# Fitting a helical minibinder to a *Pseudomonas* permease

A surface that mixes oily and charged side chains poses a chemical problem: a binder has to cover the hydrophobic parts without stranding the charges away from water. Our target presents such a surface. It is the permease protein of a *Pseudomonas* branched-chain amino acid ABC transporter, possibly just one domain of it.

Target sequence: MQPIFFSAMAAELLAARMRFLGNAELLADTYEYNPPAGFEPESWADAAQAITEALKAGQAIPATPRNVELLVESLEGTHLIELAPPTKRRGLIELANMVAKRLEKYIGRPVRPELGHL

Starting minibinder, 93 residues: RKLLDEAKDLLNDAYDDKKKTKNITNDDDIDAVKEELREQFKKEEKEIIEKLKKRGDKKKAKSIKVLMEIIIDIVALLFRLELQEKQEEKEKQ

Folding the sequences together gives this model.
Amino acid sequence: MQPIFFSAMAAELLAARMRFLGNAELLADTYEYNPPAGFEPESWADAAQAITEALKAGQAIPATPRNVELLVESLEGTHLIELAPPTKRRGLIELANMVAKRLEKYIGRPVRPELGHL
Amino acid sequence: RKLLDEAKDLLNDAYDDKKKTKNITNDDDIDAVKEELREQFKKEEKEIIEKLKKRGDKKKAKSIKVLMEIIIDIVALLFRLELQEKQEEKEKQ
Repeated sequence: MQPIFFSAMAAELLAARMRFLGNAELLADTYEYNPPAGFEPESWADAAQAITEALKAGQAIPATPRNVELLVESLEGTHLIELAPPTKRRGLIELANMVAKRLEKYIGRPVRPELGHL
Repeated sequence: RKLLDEAKDLLNDAYDDKKKTKNITNDDDIDAVKEELREQFKKEEKEIIEKLKKRGDKKKAKSIKVLMEIIIDIVALLFRLELQEKQEEKEKQ
């Protein structure tokens, strides 16, 4: 599978969420949400960091199964969008949905951001 | 929960300050805002960490630094989305 490339804005969104996913203490401190089965932030910390650095550098992400799983979770998982003022969330939600649709087409399976409670 | 509420306040304050004090017309201006916030948070790091955590928990200091980087990224995204919206309005006219 070819490496996955993201636009600058998509990369910035994903990098913020990837920093969050790679930090188990931050997840525990900010959300009471149980992670999906098989999600282990400590075991993925190095992969999450590498993805973050590649996103910040505008580099394509190798489409390994772990990287794909982390990218999907960064879009389906815990919502950093709620940090933004309510009046500013719509644009972030639209960006997240657009990125999820592009990733869905690339990997051939659904990517569904959980944004209904925002 | 308290950490999340304080992060919202920090983000709102940073966003409002830069919106009032900066003339943002392109992505280079937004990149400059990110660097300014990074330097400002670095200078205020001790005070911010104390505000966002209880009593000298050093494990939380690392998490708070990560959260500050996340806040900077989100503030930048808000300005990028606003810039894109203005450009799209020009193209419709």

Every structure here is computed, and every verdict on binding is a prediction drawn from the modeled interface, with nothing measured. In each round, a script makes replacements in the current lead, the best binder so far.

## Round 1: Leu3 to Phe and Leu77 to Phe

Our model suggests that Leu3 to Phe with Leu77 to Phe severely hinders recognition of the target. In the starting binder, Leu3 rests against target Asp29, while Leu77 nestles among target Met9, Glu12, Leu13 and Leu92. With both rings present, the model cannot place the binder reliably. Crowding is plausible, but neither replacement can be blamed individually.

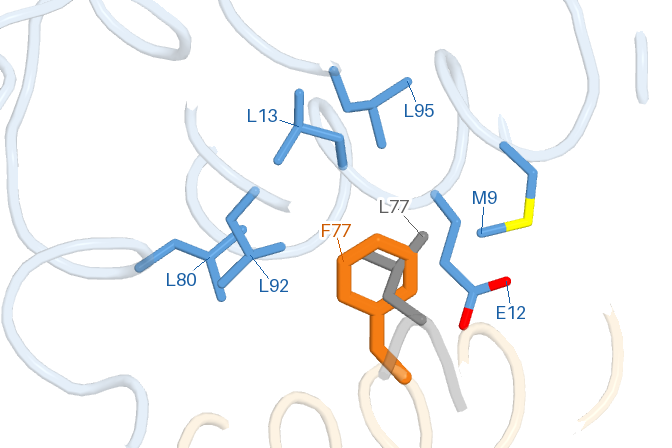
Leu77 to Phe near target Met9, Leu13 and Leu92, with the old side chain gray, the new one orange and target residues blue. Here and below, any dashes link polar atoms that lie close in one sampled model; the text goes by what most predictions agree on, which may be fewer bonds.

## Round 2: Glu82 to Asp

The model says Glu82 to Asp leaves the interface essentially intact. The shorter acid on the binder still forms a salt bridge with target Lys88, although binder Tyr15 loses its hydrogen bond to that lysine. Either length seems to serve, and the current lead stays.

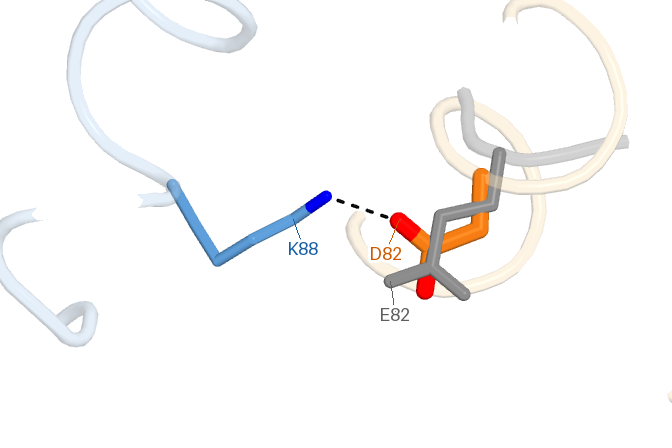
Glu82 to Asp beside target Lys88.

## Round 3: Leu3 to Gln and Glu69 to Asp

If Leu3 to Gln and Glu69 to Asp are engineered in, the target is predicted to find the binder a looser partner. Gln3 gives up leucine's contact with target Asp29 and only grazes target Thr30. Asp69 still touches target Arg19 but loses the salt bridge, and binder Leu67 slips off target Leu26. Either replacement could be responsible, and both are dropped.

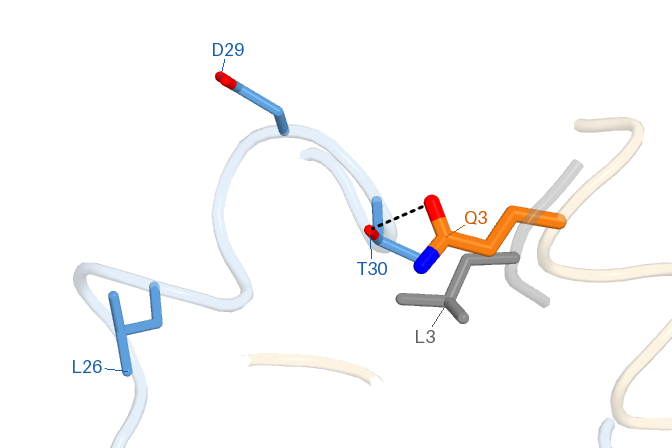
Leu3 to Gln near target Leu26, Asp29 and Thr30.

## Round 4: Lys8 to Leu

With Lys8 to Leu present, the binder's hold is expected to loosen. Lys8, in the first helix, lies against target Glu82 and Leu83, whereas leucine reaches only Leu83. Removing the positive charge near target Arg89 apparently does not make up for losing a long side chain suited to the neighboring acid.

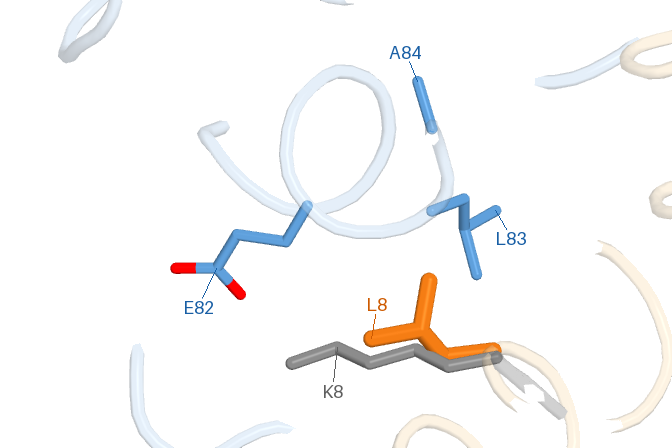
Lys8 to Leu beside target Glu82, Leu83 and Ala84.

## Round 5: Ala7 to Gln

Our model suggests that Ala7 to Gln has little effect on recognition. Alanine just brushes target Leu83, and the longer glutamine finds no lasting partner. Binder Leu67 also loses touch with target Leu26, at no evident cost. We keep alanine.

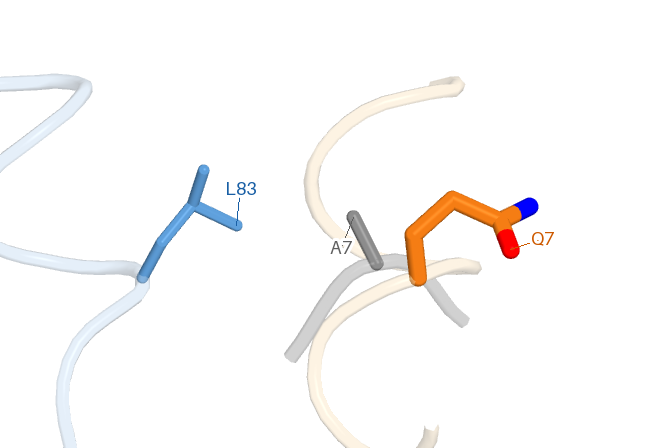
Ala7 to Gln near target Leu83.

## Round 6: Glu69 to Ser

According to the model, Glu69 to Ser leaves the interface about as strong as before. On the binder's third helix, a hydrogen bond to target Arg19 takes the place of a salt bridge, so a negative charge looks optional here. The current lead is unchanged.

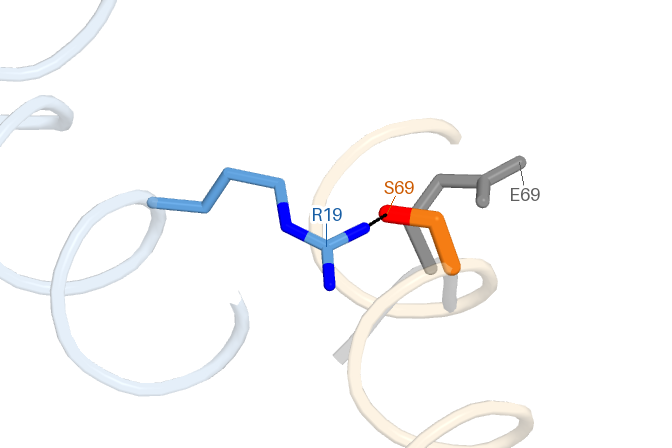
Glu69 to Ser beside target Arg19.

## Round 7: Leu11 to Asn and Asp73 to Trp

Build in Leu11 to Asn and Asp73 to Trp, and the target is predicted to find a far looser partner. Asn11 still meets target Leu83, but with a polar amide. Trp73 abandons aspartate's salt bridge to target Arg19 and leans on target Glu12, Ala15 and Lys56, while binder Lys34 loses its bridge to Glu12. New contacts along the first helix do not compensate. Polarity at 11, bulk at 73 or both may be at fault.

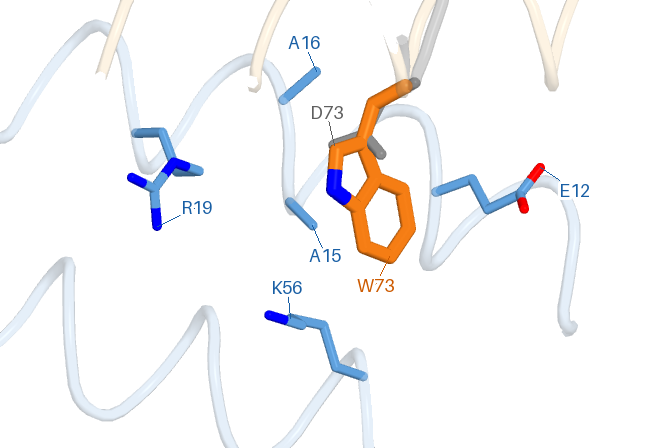
Asp73 to Trp among target Glu12, Ala15, Arg19 and Lys56.

## Round 8: Tyr15 to Pro

Given Tyr15 to Pro, the binder's modeled hold loosens sharply. Tyrosine lies along target Lys88 and hydrogen-bonds to it, while proline makes no steady contact. Proline also lacks the backbone NH that a helix needs, and the resulting distortion may explain why distant binder residues Leu3 and Lys34 lose their partners too.

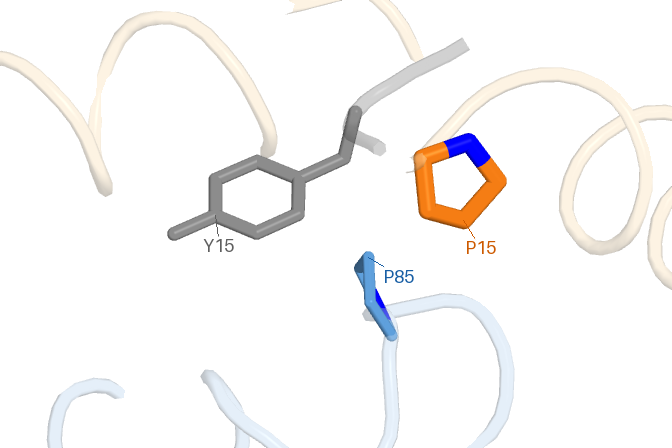
Tyr15 to Pro near target Pro85, with the old binder laid onto the new pose.

## Round 9: Ala7 to Gly

Our model suggests that Ala7 to Gly enhances recognition of the target. Like alanine, glycine only skims target Leu83. The gains come elsewhere: binder Lys2 meets target Asp29, Leu3 reaches target Leu26, and Ile70 reaches target Ala16. Removing the side chain may let the helices settle differently, though glutamine's neutral result argues against simple crowding. This design becomes the current lead.

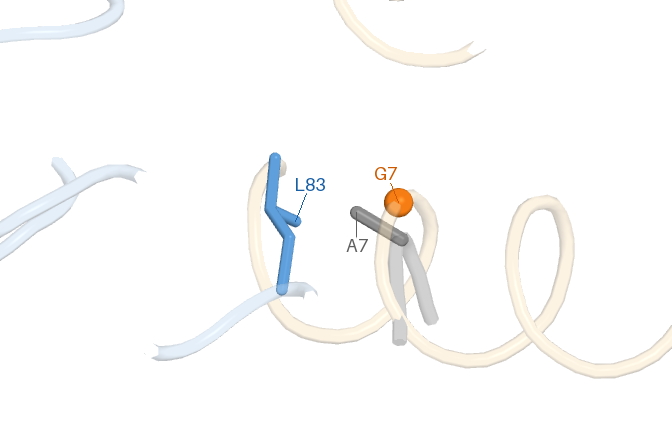
Ala7 to Gly near target Leu83.

## Round 10: Leu4 to Phe

The model says Leu4 to Phe leaves interface strength roughly where it is. The ring keeps leucine's contacts with target Thr30 and Leu83 and adds target Phe20 and Glu82, and the backbone hydrogen bond to target Asp29 survives. Binder Ile70, however, lets go of target Ala16. The broader footprint brings no clear gain, so leucine stays.

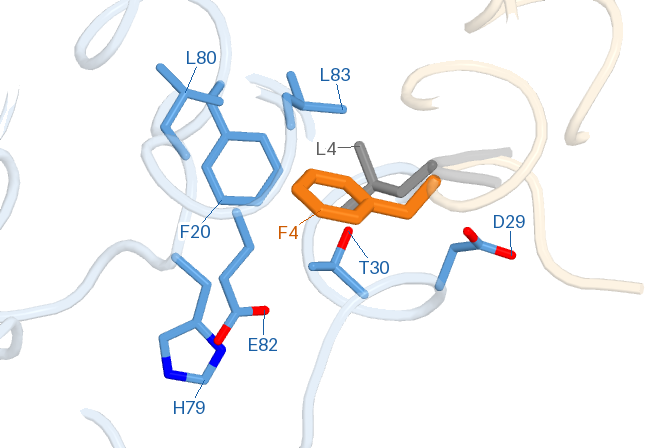
Leu4 to Phe among target Phe20, Asp29, Thr30, Glu82 and Leu83.

## Round 11: Val66 to Thr

If Val66 to Thr is introduced, the target is expected to find a much unchanged partner. Valine sits against target Arg19 and Leu26. The similarly shaped threonine keeps Arg19 and exchanges Leu26 for a hydrogen bond to target Asn23. It looks like an even trade, and we retain valine.

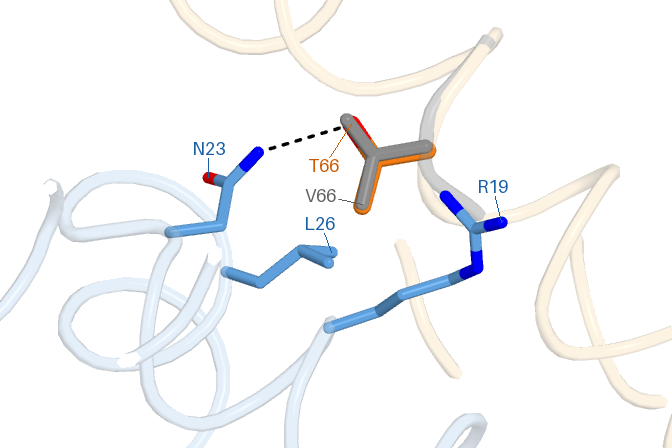
Val66 to Thr near target Arg19, Asn23 and Leu26.

## Round 12: Lys60 to Glu

With Lys60 to Glu in place, the predicted hold stays about the same. In the current lead, lysine only grazes target Asp29, and glutamate is just as tenuously linked to target Glu25. Such marginal contact probably explains why reversing the charge matters so little. Lysine remains.

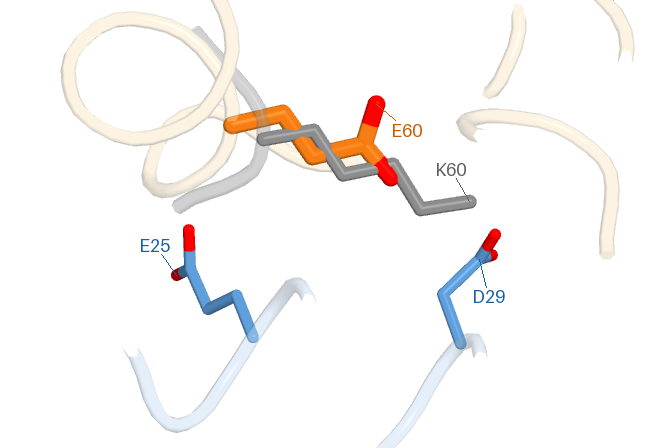
Lys60 to Glu near target Glu25 and Asp29.

## Round 13: Lys2 to Pro and Leu77 to Val

Our model suggests that Lys2 to Pro with Leu77 to Val improves recognition. Pro2 has less contact with target Asp29 than lysine had, but binder Arg1 now lies against target Asp29 and Thr30 and forms a salt bridge with target Glu82. Val77 releases target Met9 while keeping Glu12, Leu13 and Leu92. Proline is easily accommodated at the start of a helix and may help position Arg1, but the credit belongs to the pair. Both join the current lead.

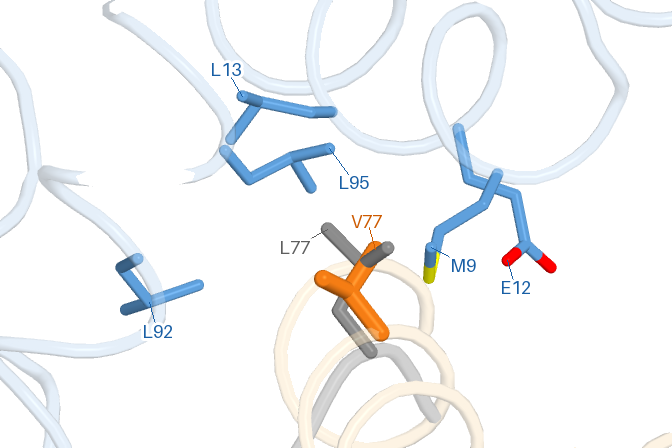
Leu77 to Val among target Met9, Glu12, Leu13 and Leu92.

## Round 14: Lys34 to Arg and Leu67 to Asn

The model says Lys34 to Arg with Leu67 to Asn greatly weakens the interface. Arg34, in the second helix, preserves lysine's salt bridge to target Glu12. Asn67 swaps a hydrophobic contact with target Leu26 for a hydrogen bond to target Tyr31, and binder Arg1 leaves target Asp29 and Thr30. Asparagine is the likelier culprit, although the pairing prevents a firm verdict. Neither is kept.

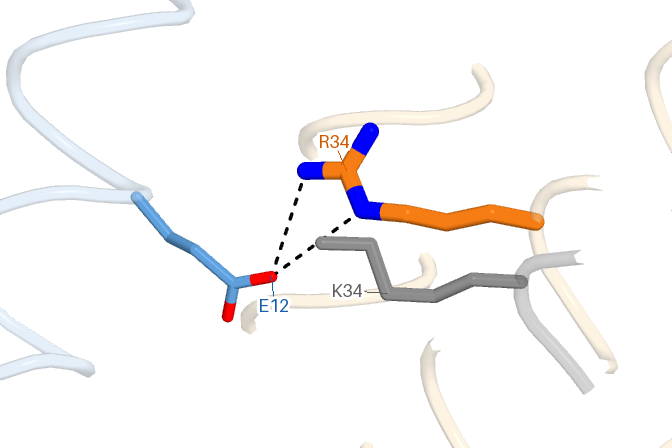
Lys34 to Arg beside target Glu12.

## Round 15: Leu3 to Gln

If Leu3 to Gln is made alone, the target is predicted to find a looser partner. Glutamine keeps the contacts with target Leu26 and Asp29, including the backbone hydrogen bond, so these do not explain the decline. A polar amide may simply be a poorer neighbor for Leu26, which also loses binder Leu67, as in round 3.

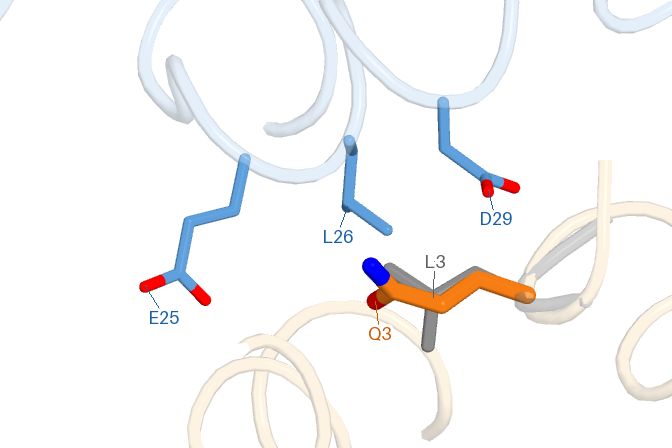
Leu3 to Gln near target Glu25, Leu26 and Asp29.

## Round 16: Leu4 to Tyr and Lys60 to Phe

Provided Leu4 to Tyr and Lys60 to Phe come together, the computed hold is about unchanged. Tyr4 retains leucine's contacts, adds target Thr30 and hydrogen-bonds to the backbone of target His79. Phe60 trades a glancing contact with target Asp29 for equally faint ones with target Glu25 and Tyr33. Both positions again appear tolerant, and the current lead stands.

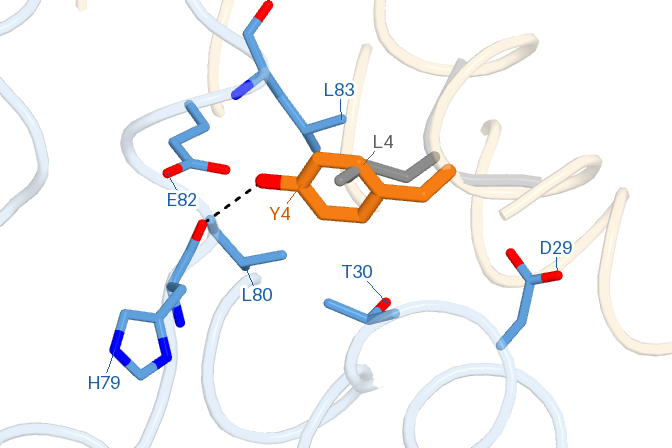
Leu4 to Tyr near target Asp29, Thr30, His79, Glu82 and Leu83.

## Round 17: Leu3 to Glu

Our model suggests that Leu3 to Glu hinders recognition. Leucine's contacts with target Leu26 and Asp29 give way to a negative charge close to Asp29. Binder Arg1 and the Leu4 backbone also disengage from that aspartate. Repulsion probably adds to the loss of hydrophobic character shared with glutamine.

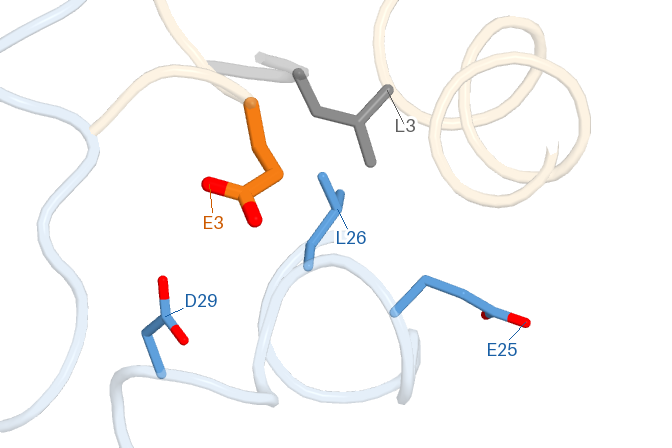
Leu3 to Glu near target Glu25, Leu26 and Asp29.

## What this target wants from a binder

The best predicted design comes from round 13 and carries Lys2 to Pro, Ala7 to Gly and Leu77 to Val. Its interface is modeled with confidence.

Final sequence: RPLLDEGKDLLNDAYDDKKKTKNITNDDDIDAVKEELREQFKKEEKEIIEKLKKRGDKKKAKSIKVLMEIIIDIVAVLFRLELQEKQEEKEKQ

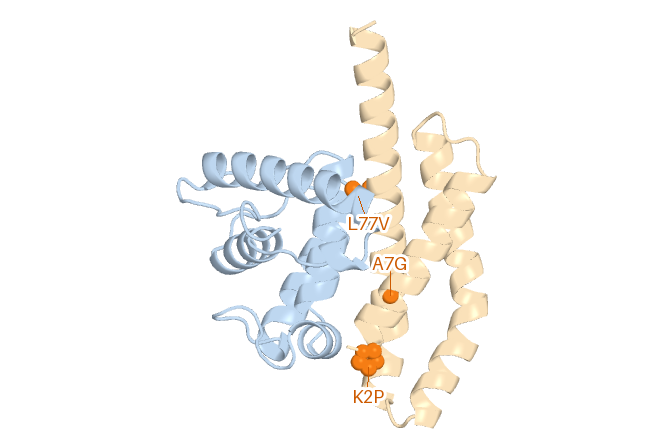
The final complex, with the target pale blue, the binder pale orange and side chains that differ from the start as orange spheres.

On the binder's first helix, the predictions favor leucine at 3 against target Leu26 and Asp29, glycine at 7, lysine at 8 beside target Glu82, and tyrosine at 15 along target Lys88. Pro2 and Val77 are favored as a pair.

The third helix supplies a hydrophobic strip. Leu67 covers target Leu26, Ile70 meets target Phe20 and Leu80, and Val77, Leu78 and Leu81 span the patch around target Met9, Leu13 and Leu92. Salt bridges frame it: binder Arg1 with target Glu82, binder Lys34 and Arg80 with target Glu12, and an acid at binder position 82 with target Lys88. Several of these residues are never varied, so their roles rest on the modeled structure alone.

Positions 4, 60, 66 and 69 each accept an alternative without clear predicted gain. The predictions discourage polar or acidic residues at 3, leucine at 8 and proline at 15. They also disfavor three combinations whose members are not tested separately: Phe3 with Phe77, Asn11 with Trp73, and Arg34 with Asn67.